Engineer: The target is the bacterial CRISPR-associated endoribonuclease Cas2.

Target sequence: MYVIVAYDVGVERVARVLKICRKYLTWVQNSLLEGELTPAQLRRLQQELERAIDLESDTVQFYILPQASVAKRFTLGIVKNEPSQLI

Starting minibinder sequence: NRRRRRRRLNYPVARRILEILSRMNPGVDEETFRRGAREIRRFFSKGGDDVEEFRRILARYFS

Co-folded model of the target and the binder:
């Protein structure tokens, strides 16, 4: 699957978040990385990021482009201007 | 403000998604691709938060 990661994280955490992302993905520009991942690699990346970000104030968006018929987006963290409900 | 930071990221993300979709879907005719690209850019200009809308755009224009 082809994954694009866009993050919006506090300046005190950004270096760690970038370091984690670069283990799996290629840097494109500030706060934007991409690459082909297996499902297992995506899960590991998500788990590492969950431990590194502040879920109250940070956001990491994953755009998954498998074959063209199905796409997913999911967010880690909460957007302060909109309520977030997690299951 | 998080809304401001999201807007800064949304344009580069939209452009990159479209570049990737162009490579993944070489058989999509130019007019269909252009319409889908407009919908992708519009989706991100509205915040880019509606998962079902994103899925519908991809299914309709890039399937």

Analyst: Every structure and binding effect here is computed, not measured.

Engineer: What does Pro12Ala/Met24Trp, in the binder's first helix, do?

Analyst: The pair is computed to be unfavorable against the starting design, which remains the running best. Pro12 originally rests against target Gln29, and Met24 against target Gln67, but the variant has no reliable placement. A rigid tryptophan may fit less easily than flexible methionine, though the two mutations cannot be judged separately.

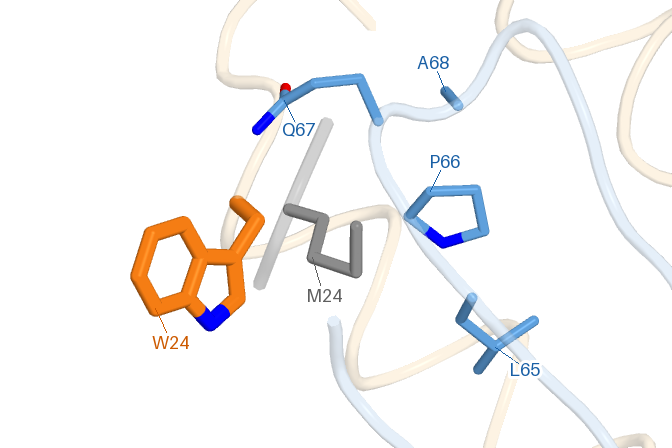
Met24Trp beside target Leu65, Pro66, Gln67 and Ala68, with the old side chain gray, the new one orange and target residues blue. Each close-up shows one of several predicted models, with close polar atoms joined by dashes; the text goes by what most predictions agree on, which may be fewer bonds.

Engineer: And Arg23Tyr/Met24Gly, in the same helix?

Analyst: This is predicted to be damaging and is dropped. Arg23 has no lasting partner on the target, while Met24 meets target Gln67. Glycine removes that side chain and tends to loosen helices, which could explain why no dependable complex emerges. The tyrosine may also contribute.

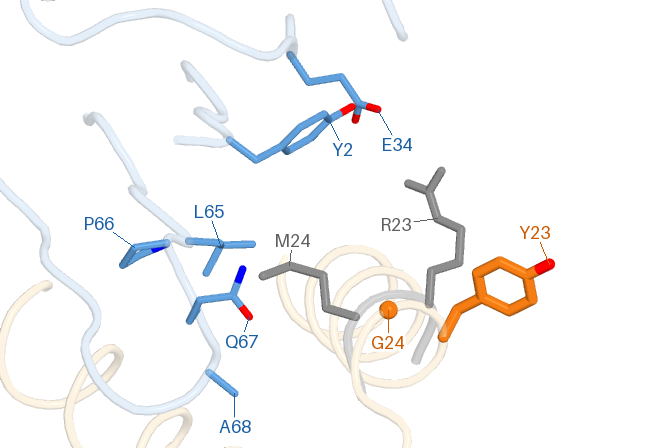
Arg23Tyr/Met24Gly with target Tyr2, Glu34, Leu65 and Gln67.

Engineer: What about Ile17Ala, midway along that helix?

Analyst: It is predicted to be advantageous and becomes the running best. Ile17 packs against Ile4, Tyr63 and Leu65 on the target's strands. Alanine only grazes Ile4 and Leu65, and binder Arg16 stops packing against target Glu34. Lost contacts alone don't explain a gain, but a smaller side chain may let the binder settle more comfortably onto the sheet.

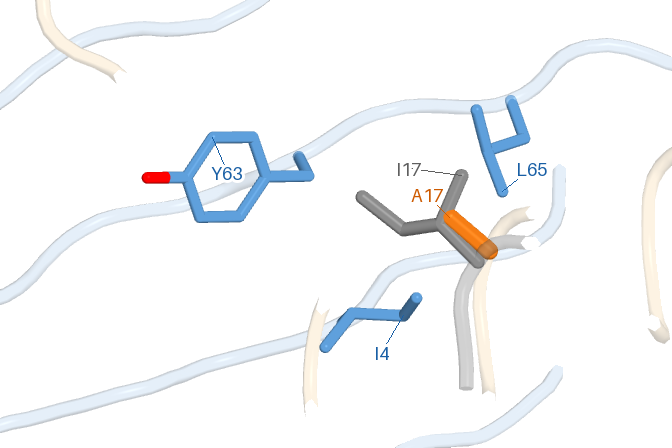
Ile17Ala with target Ile4, Tyr63 and Leu65.

Engineer: How does Phe43Leu fare in the second helix?

Analyst: It is computed to be strongly unfavorable, so phenylalanine stays. Phe43 only brushes target Tyr63 and Arg73, yet with leucine the binder has no trustworthy position. Such light contact hardly accounts for the loss. The ring may instead support the binder's own fold.

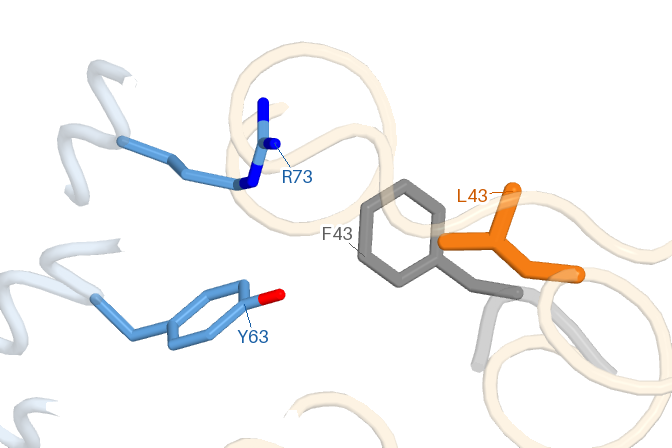
Phe43Leu with target Tyr63 and Arg73.

Engineer: And Gly48Tyr, in the loop after that helix?

Analyst: That is predicted to be severely damaging and is discarded. The Gly48 backbone hydrogen-bonds to target Tyr63 and Arg73, whereas the tyrosine variant cannot be placed with confidence. Glycine permits backbone angles that other residues resist, so the loop may need it to present those bonds.

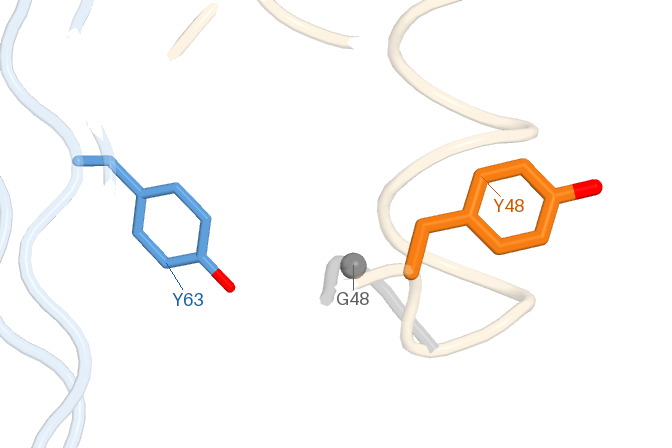
Gly48Tyr with target Tyr63.

Engineer: What happens with Ala17Ser?

Analyst: The prediction is very unfavorable, and alanine is kept. Ala17 lightly touches target Ile4 and Leu65, while serine yields no credible arrangement. Its hydroxyl would probably face nonpolar side chains without a hydrogen-bond partner, and serine supports a helix less well. Taken with the isoleucine result, this suggests the position should be both small and nonpolar.

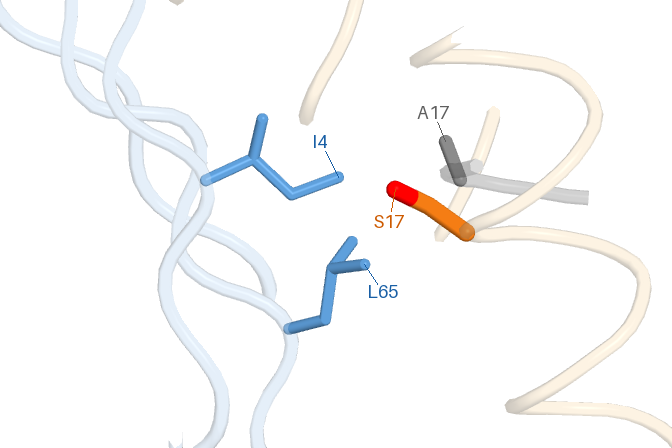
Ala17Ser with target Ile4 and Leu65.

Engineer: What about Ile20Met, one turn further along?

Analyst: It is predicted to be highly damaging, so isoleucine remains. Ile20 sits against target Tyr2, Ile4 and Leu65, and the methionine variant finds no clear pose. Both residues are hydrophobic, so shape is the likely difference: a compact, branched side chain may fill this patch better than a long, flexible one.

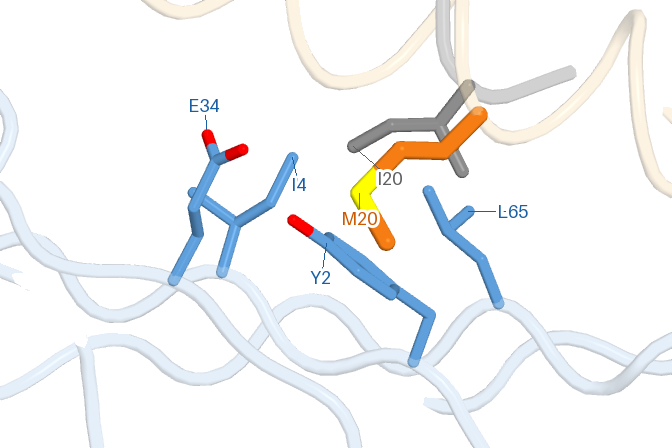
Ile20Met with target Tyr2, Ile4, Glu34 and Leu65.

Engineer: How does Arg55Leu do in the third helix?

Analyst: It is computed to be unfavorable by a wide margin and is set aside. Arg55 just skims target Ala71 and Leu86. Leucine might seem suited to those nonpolar neighbors, but the modelled complex becomes uncertain. The contacts don't explain why.

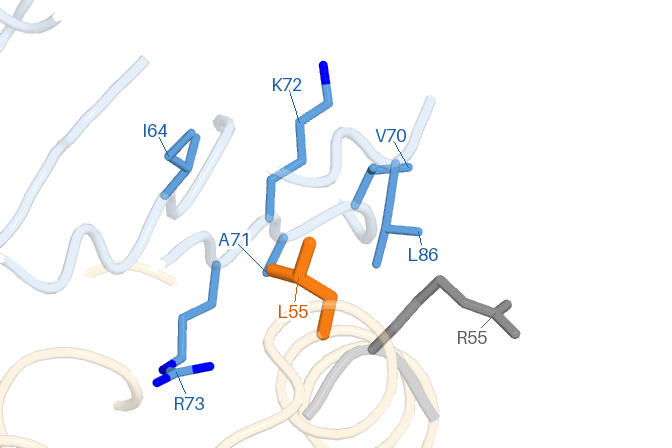
Arg55Leu with target Ala71, Lys72, Arg73 and Leu86.

Engineer: And Ile20Gln/Phe54Asp, spanning the first and third helices?

Analyst: Together they are predicted to be heavily damaging, and neither is retained. Ile20 covers target Tyr2, Ile4 and Leu65, while Phe54 lies against target Tyr63, Leu65 and Ala71. The variant has no convincing placement. Burying an amide and a carboxylate against this largely nonpolar surface is probably costly, though their shares of the loss are unknown.

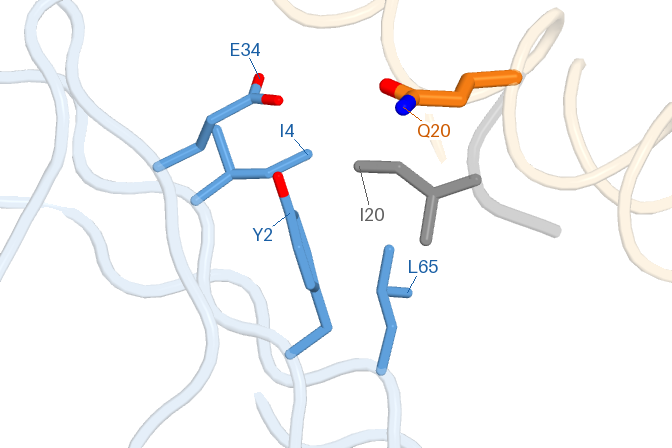
Ile20Gln with target Tyr2, Ile4, Glu34 and Leu65.

Engineer: What does Met24Trp/Leu58Ile give?

Analyst: The result is computed to be sharply unfavorable, leaving the running best unchanged. Met24 contacts the target loop at Pro66 and Gln67, and third-helix Leu58 contacts target Ala71. After the change, the binder's position is unresolved. Tryptophan adds bulk and isoleucine branches closer to the backbone, so either could disturb the fit.

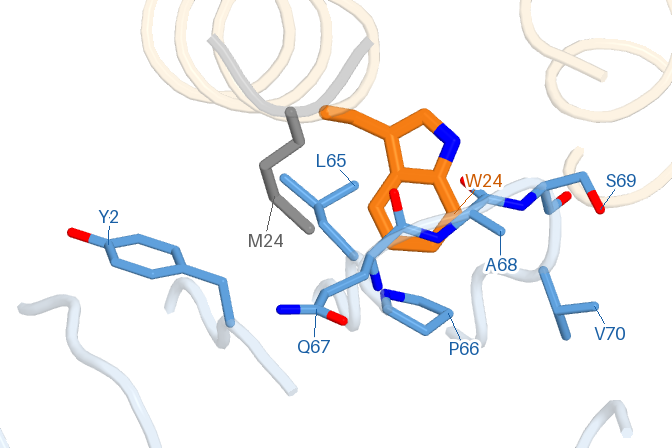
Met24Trp with target Tyr2, Leu65, Pro66 and Gln67.

Engineer: What about Arg6Gln/Phe62Leu, near the binder's two ends?

Analyst: This step is predicted to be very damaging and is not adopted. Arg6, in the first helix, lies near the similarly charged target Arg73, and Phe62, in the tail, has only glancing contact with target Ala68 and Ser69. Glutamine should ease the repulsion, yet no reliable pose results. These contacts leave the loss unexplained.

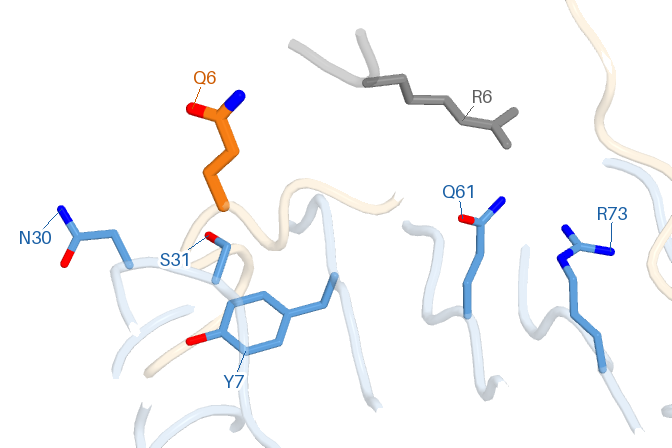
Arg6Gln with target Tyr7, Gln61 and Arg73.

Engineer: And Arg42Glu/Val51Gln, in the second and third helices?

Analyst: The pair is computed to be favorable and joins Ile17Ala in the running best. Position 42 makes no steady target contact with either residue. Val51 packs against target Arg73, whereas Gln51 hydrogen-bonds to the backbone of target Phe62, and the binder shifts. The amide may help anchor it to that strand, while glutamate tempers the binder's positive charge. Neither mutation can take sole credit.

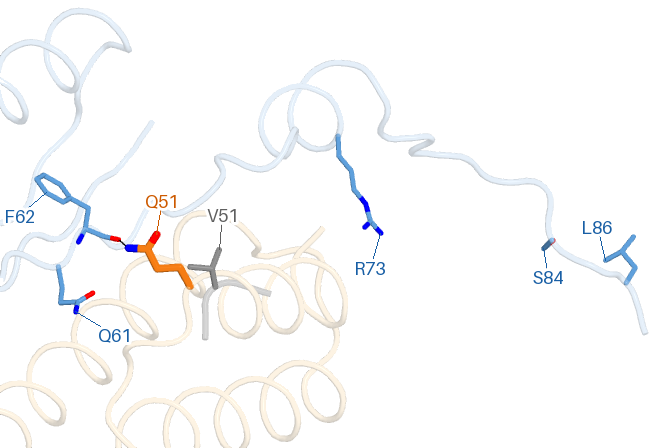
Val51Gln with target Gln61, Phe62 and Arg73.

Engineer: How does Pro12Thr/Met24Val compare with that?

Analyst: It is predicted to be strongly damaging and goes no further. Pro12 leans on target Gln29, and Met24 now reaches target Tyr2 and Gln67. The variant cannot be positioned reliably. Both replacements branch near the backbone, which helices tend to dislike, and valine may be too short to stand in for methionine.

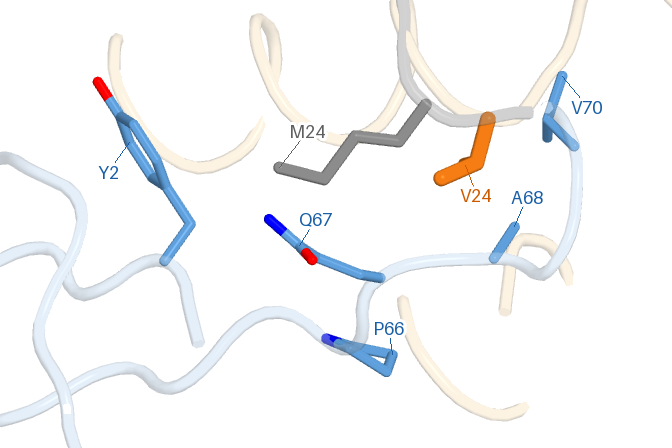
Met24Val with target Tyr2, Pro66 and Gln67.

Engineer: What about Leu18Ala in the first helix?

Analyst: It is computed to be very unfavorable, so leucine stays. Leu18 has no persistent target contact, yet the alanine variant lacks a dependable binding arrangement. The interface offers no direct explanation. Leucine may help hold the binder's helices together.

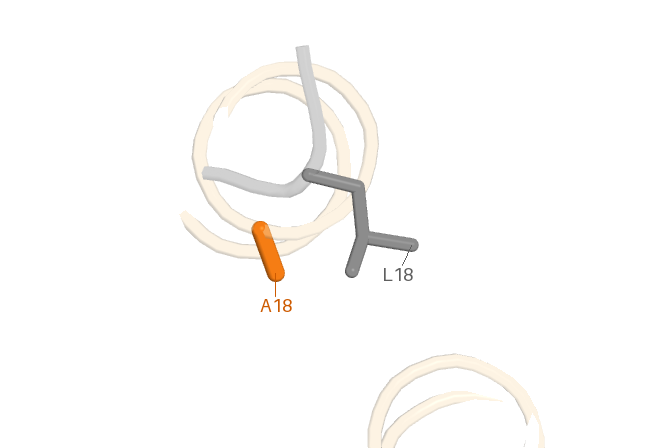
Leu18Ala, with no target residue near enough to be drawn.

Engineer: And Met24Trp/Gln51Ala?

Analyst: That combination is predicted to be severely damaging and is dropped. Met24 packs against target Tyr2 and Gln67, and Gln51 bonds to the backbone of target Phe62. With both replaced, no clear pose remains. Alanine cannot make that side-chain hydrogen bond, but tryptophan has appeared in other unfavorable pairs, so the cause is ambiguous.

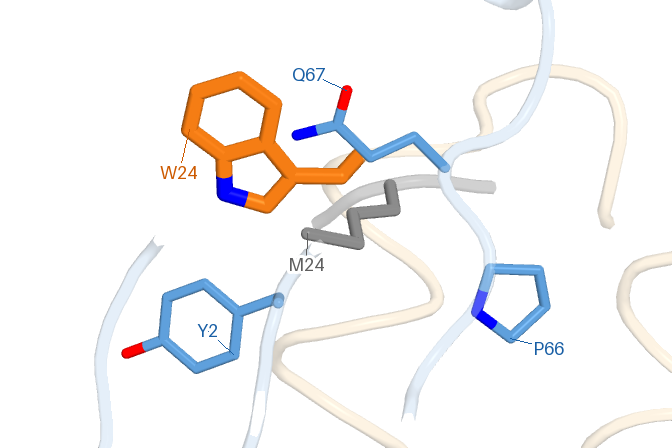
Met24Trp with target Tyr2, Pro66 and Gln67.

Engineer: What does Val13Ala do in the first helix?

Analyst: The computed effect is highly unfavorable, and valine is retained. Val13 nestles against target Leu32 and Tyr63, while the alanine variant has no secure placement. Removing two methyl groups probably leaves a gap in the hydrophobic interface. The trimming that helps one turn away, at position 17, does not transfer here.

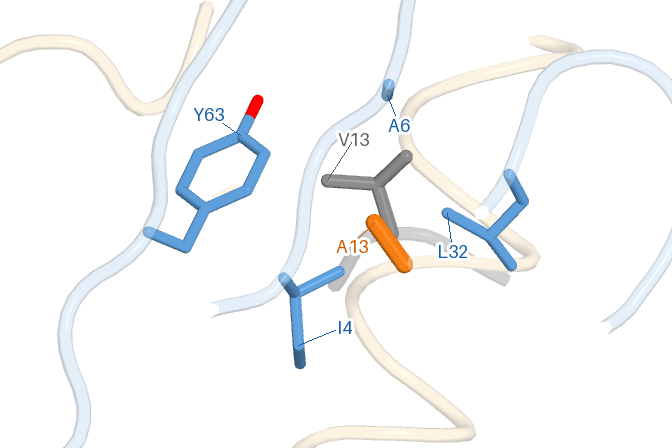
Val13Ala with target Ile4, Ala6, Leu32 and Tyr63.

Engineer: What about Pro12Ala/Ile40Leu, in the first and second helices?

Analyst: This pair is predicted to be strongly advantageous and becomes the running best. Pro12 packs against target Gln29, whereas Ala12 only grazes target Gln29 and Leu32. Neither residue at position 40 holds a target contact, so the gain may come from the fold. Alanine restores a backbone hydrogen-bond donor, and leucine generally suits helices better than isoleucine. Pro12Ala also appears in the unfavorable first step, with a different partner and background, so its own effect is unknown.

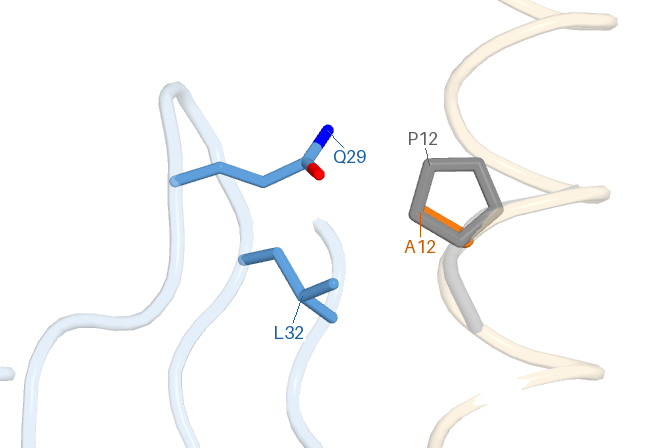
Pro12Ala with target Gln29 and Leu32.

Engineer: How does Met24Trp/Leu58Ile fare on this background?

Analyst: It is computed to be unfavorable and is not kept. Met24 packs against target Leu65, Pro66 and Gln67, and tryptophan keeps these while adding target Tyr2 and Ala68. At position 58, leucine's contact with target Leu65 gives way to isoleucine's with Pro66. Broader contact need not mean a better fit, and leaving Leu65 may outweigh anything the larger ring offers.

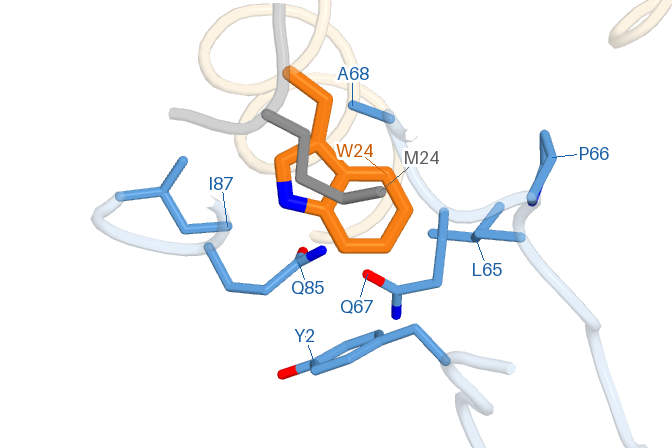
Met24Trp with target Tyr2, Leu65, Pro66, Gln67 and Ala68.

Engineer: Which design is best overall?

Analyst: The one carrying Pro12Ala/Ile17Ala/Ile40Leu/Arg42Glu/Val51Gln. It is predicted to be far better than the start, with a confidently modelled interface.

Final sequence: NRRRRRRRLNYAVARRALEILSRMNPGVDEETFRRGARELREFFSKGGDDQEEFRRILARYFS

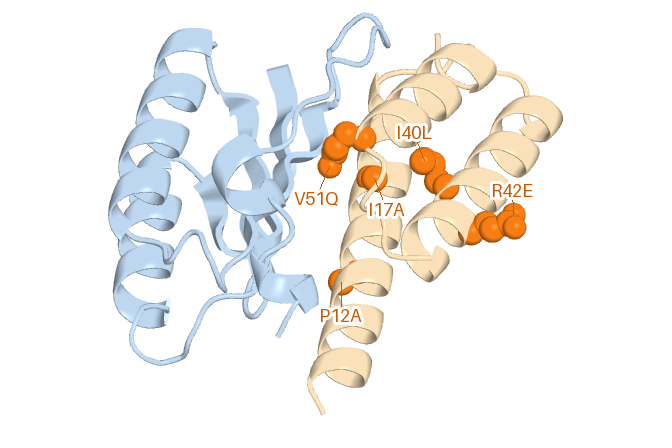
The whole final complex, with the target pale blue, the binder pale orange and side chains that differ from the start as orange spheres.

Engineer: What does this target want from a binder?

Analyst: The predictions favor close-fitting hydrophobic side chains across its strands. Binder Val13, Phe44 and Phe54 gather around target Tyr63, while Ile20, Leu21, Met24, Phe54 and Leu58 surround target Leu65. Ile20 also covers target Tyr2 and Ile4, and binder Leu9 rests on target Ala6 and Ser31. Among the residues compared, branched ones do best at positions 13 and 20, and alanine at 17.

Polar contacts complete the modelled interface. Binder Arg5 and Arg16 form salt bridges with target Asp8 and Glu34, respectively. The Gly48 backbone bonds to target Tyr63, and binder Asp49 and Gln51 now bond to target Gln61.

The predictions also favor helix-friendly Ala12 and Leu40 as a pair, Glu42 together with Gln51, and keeping Leu18, Phe43 and Arg55 despite their scant target contact. They argue against polar groups on the hydrophobic face, a bulky residue in place of Gly48, and replacing Met24, although that position only ever changes alongside another.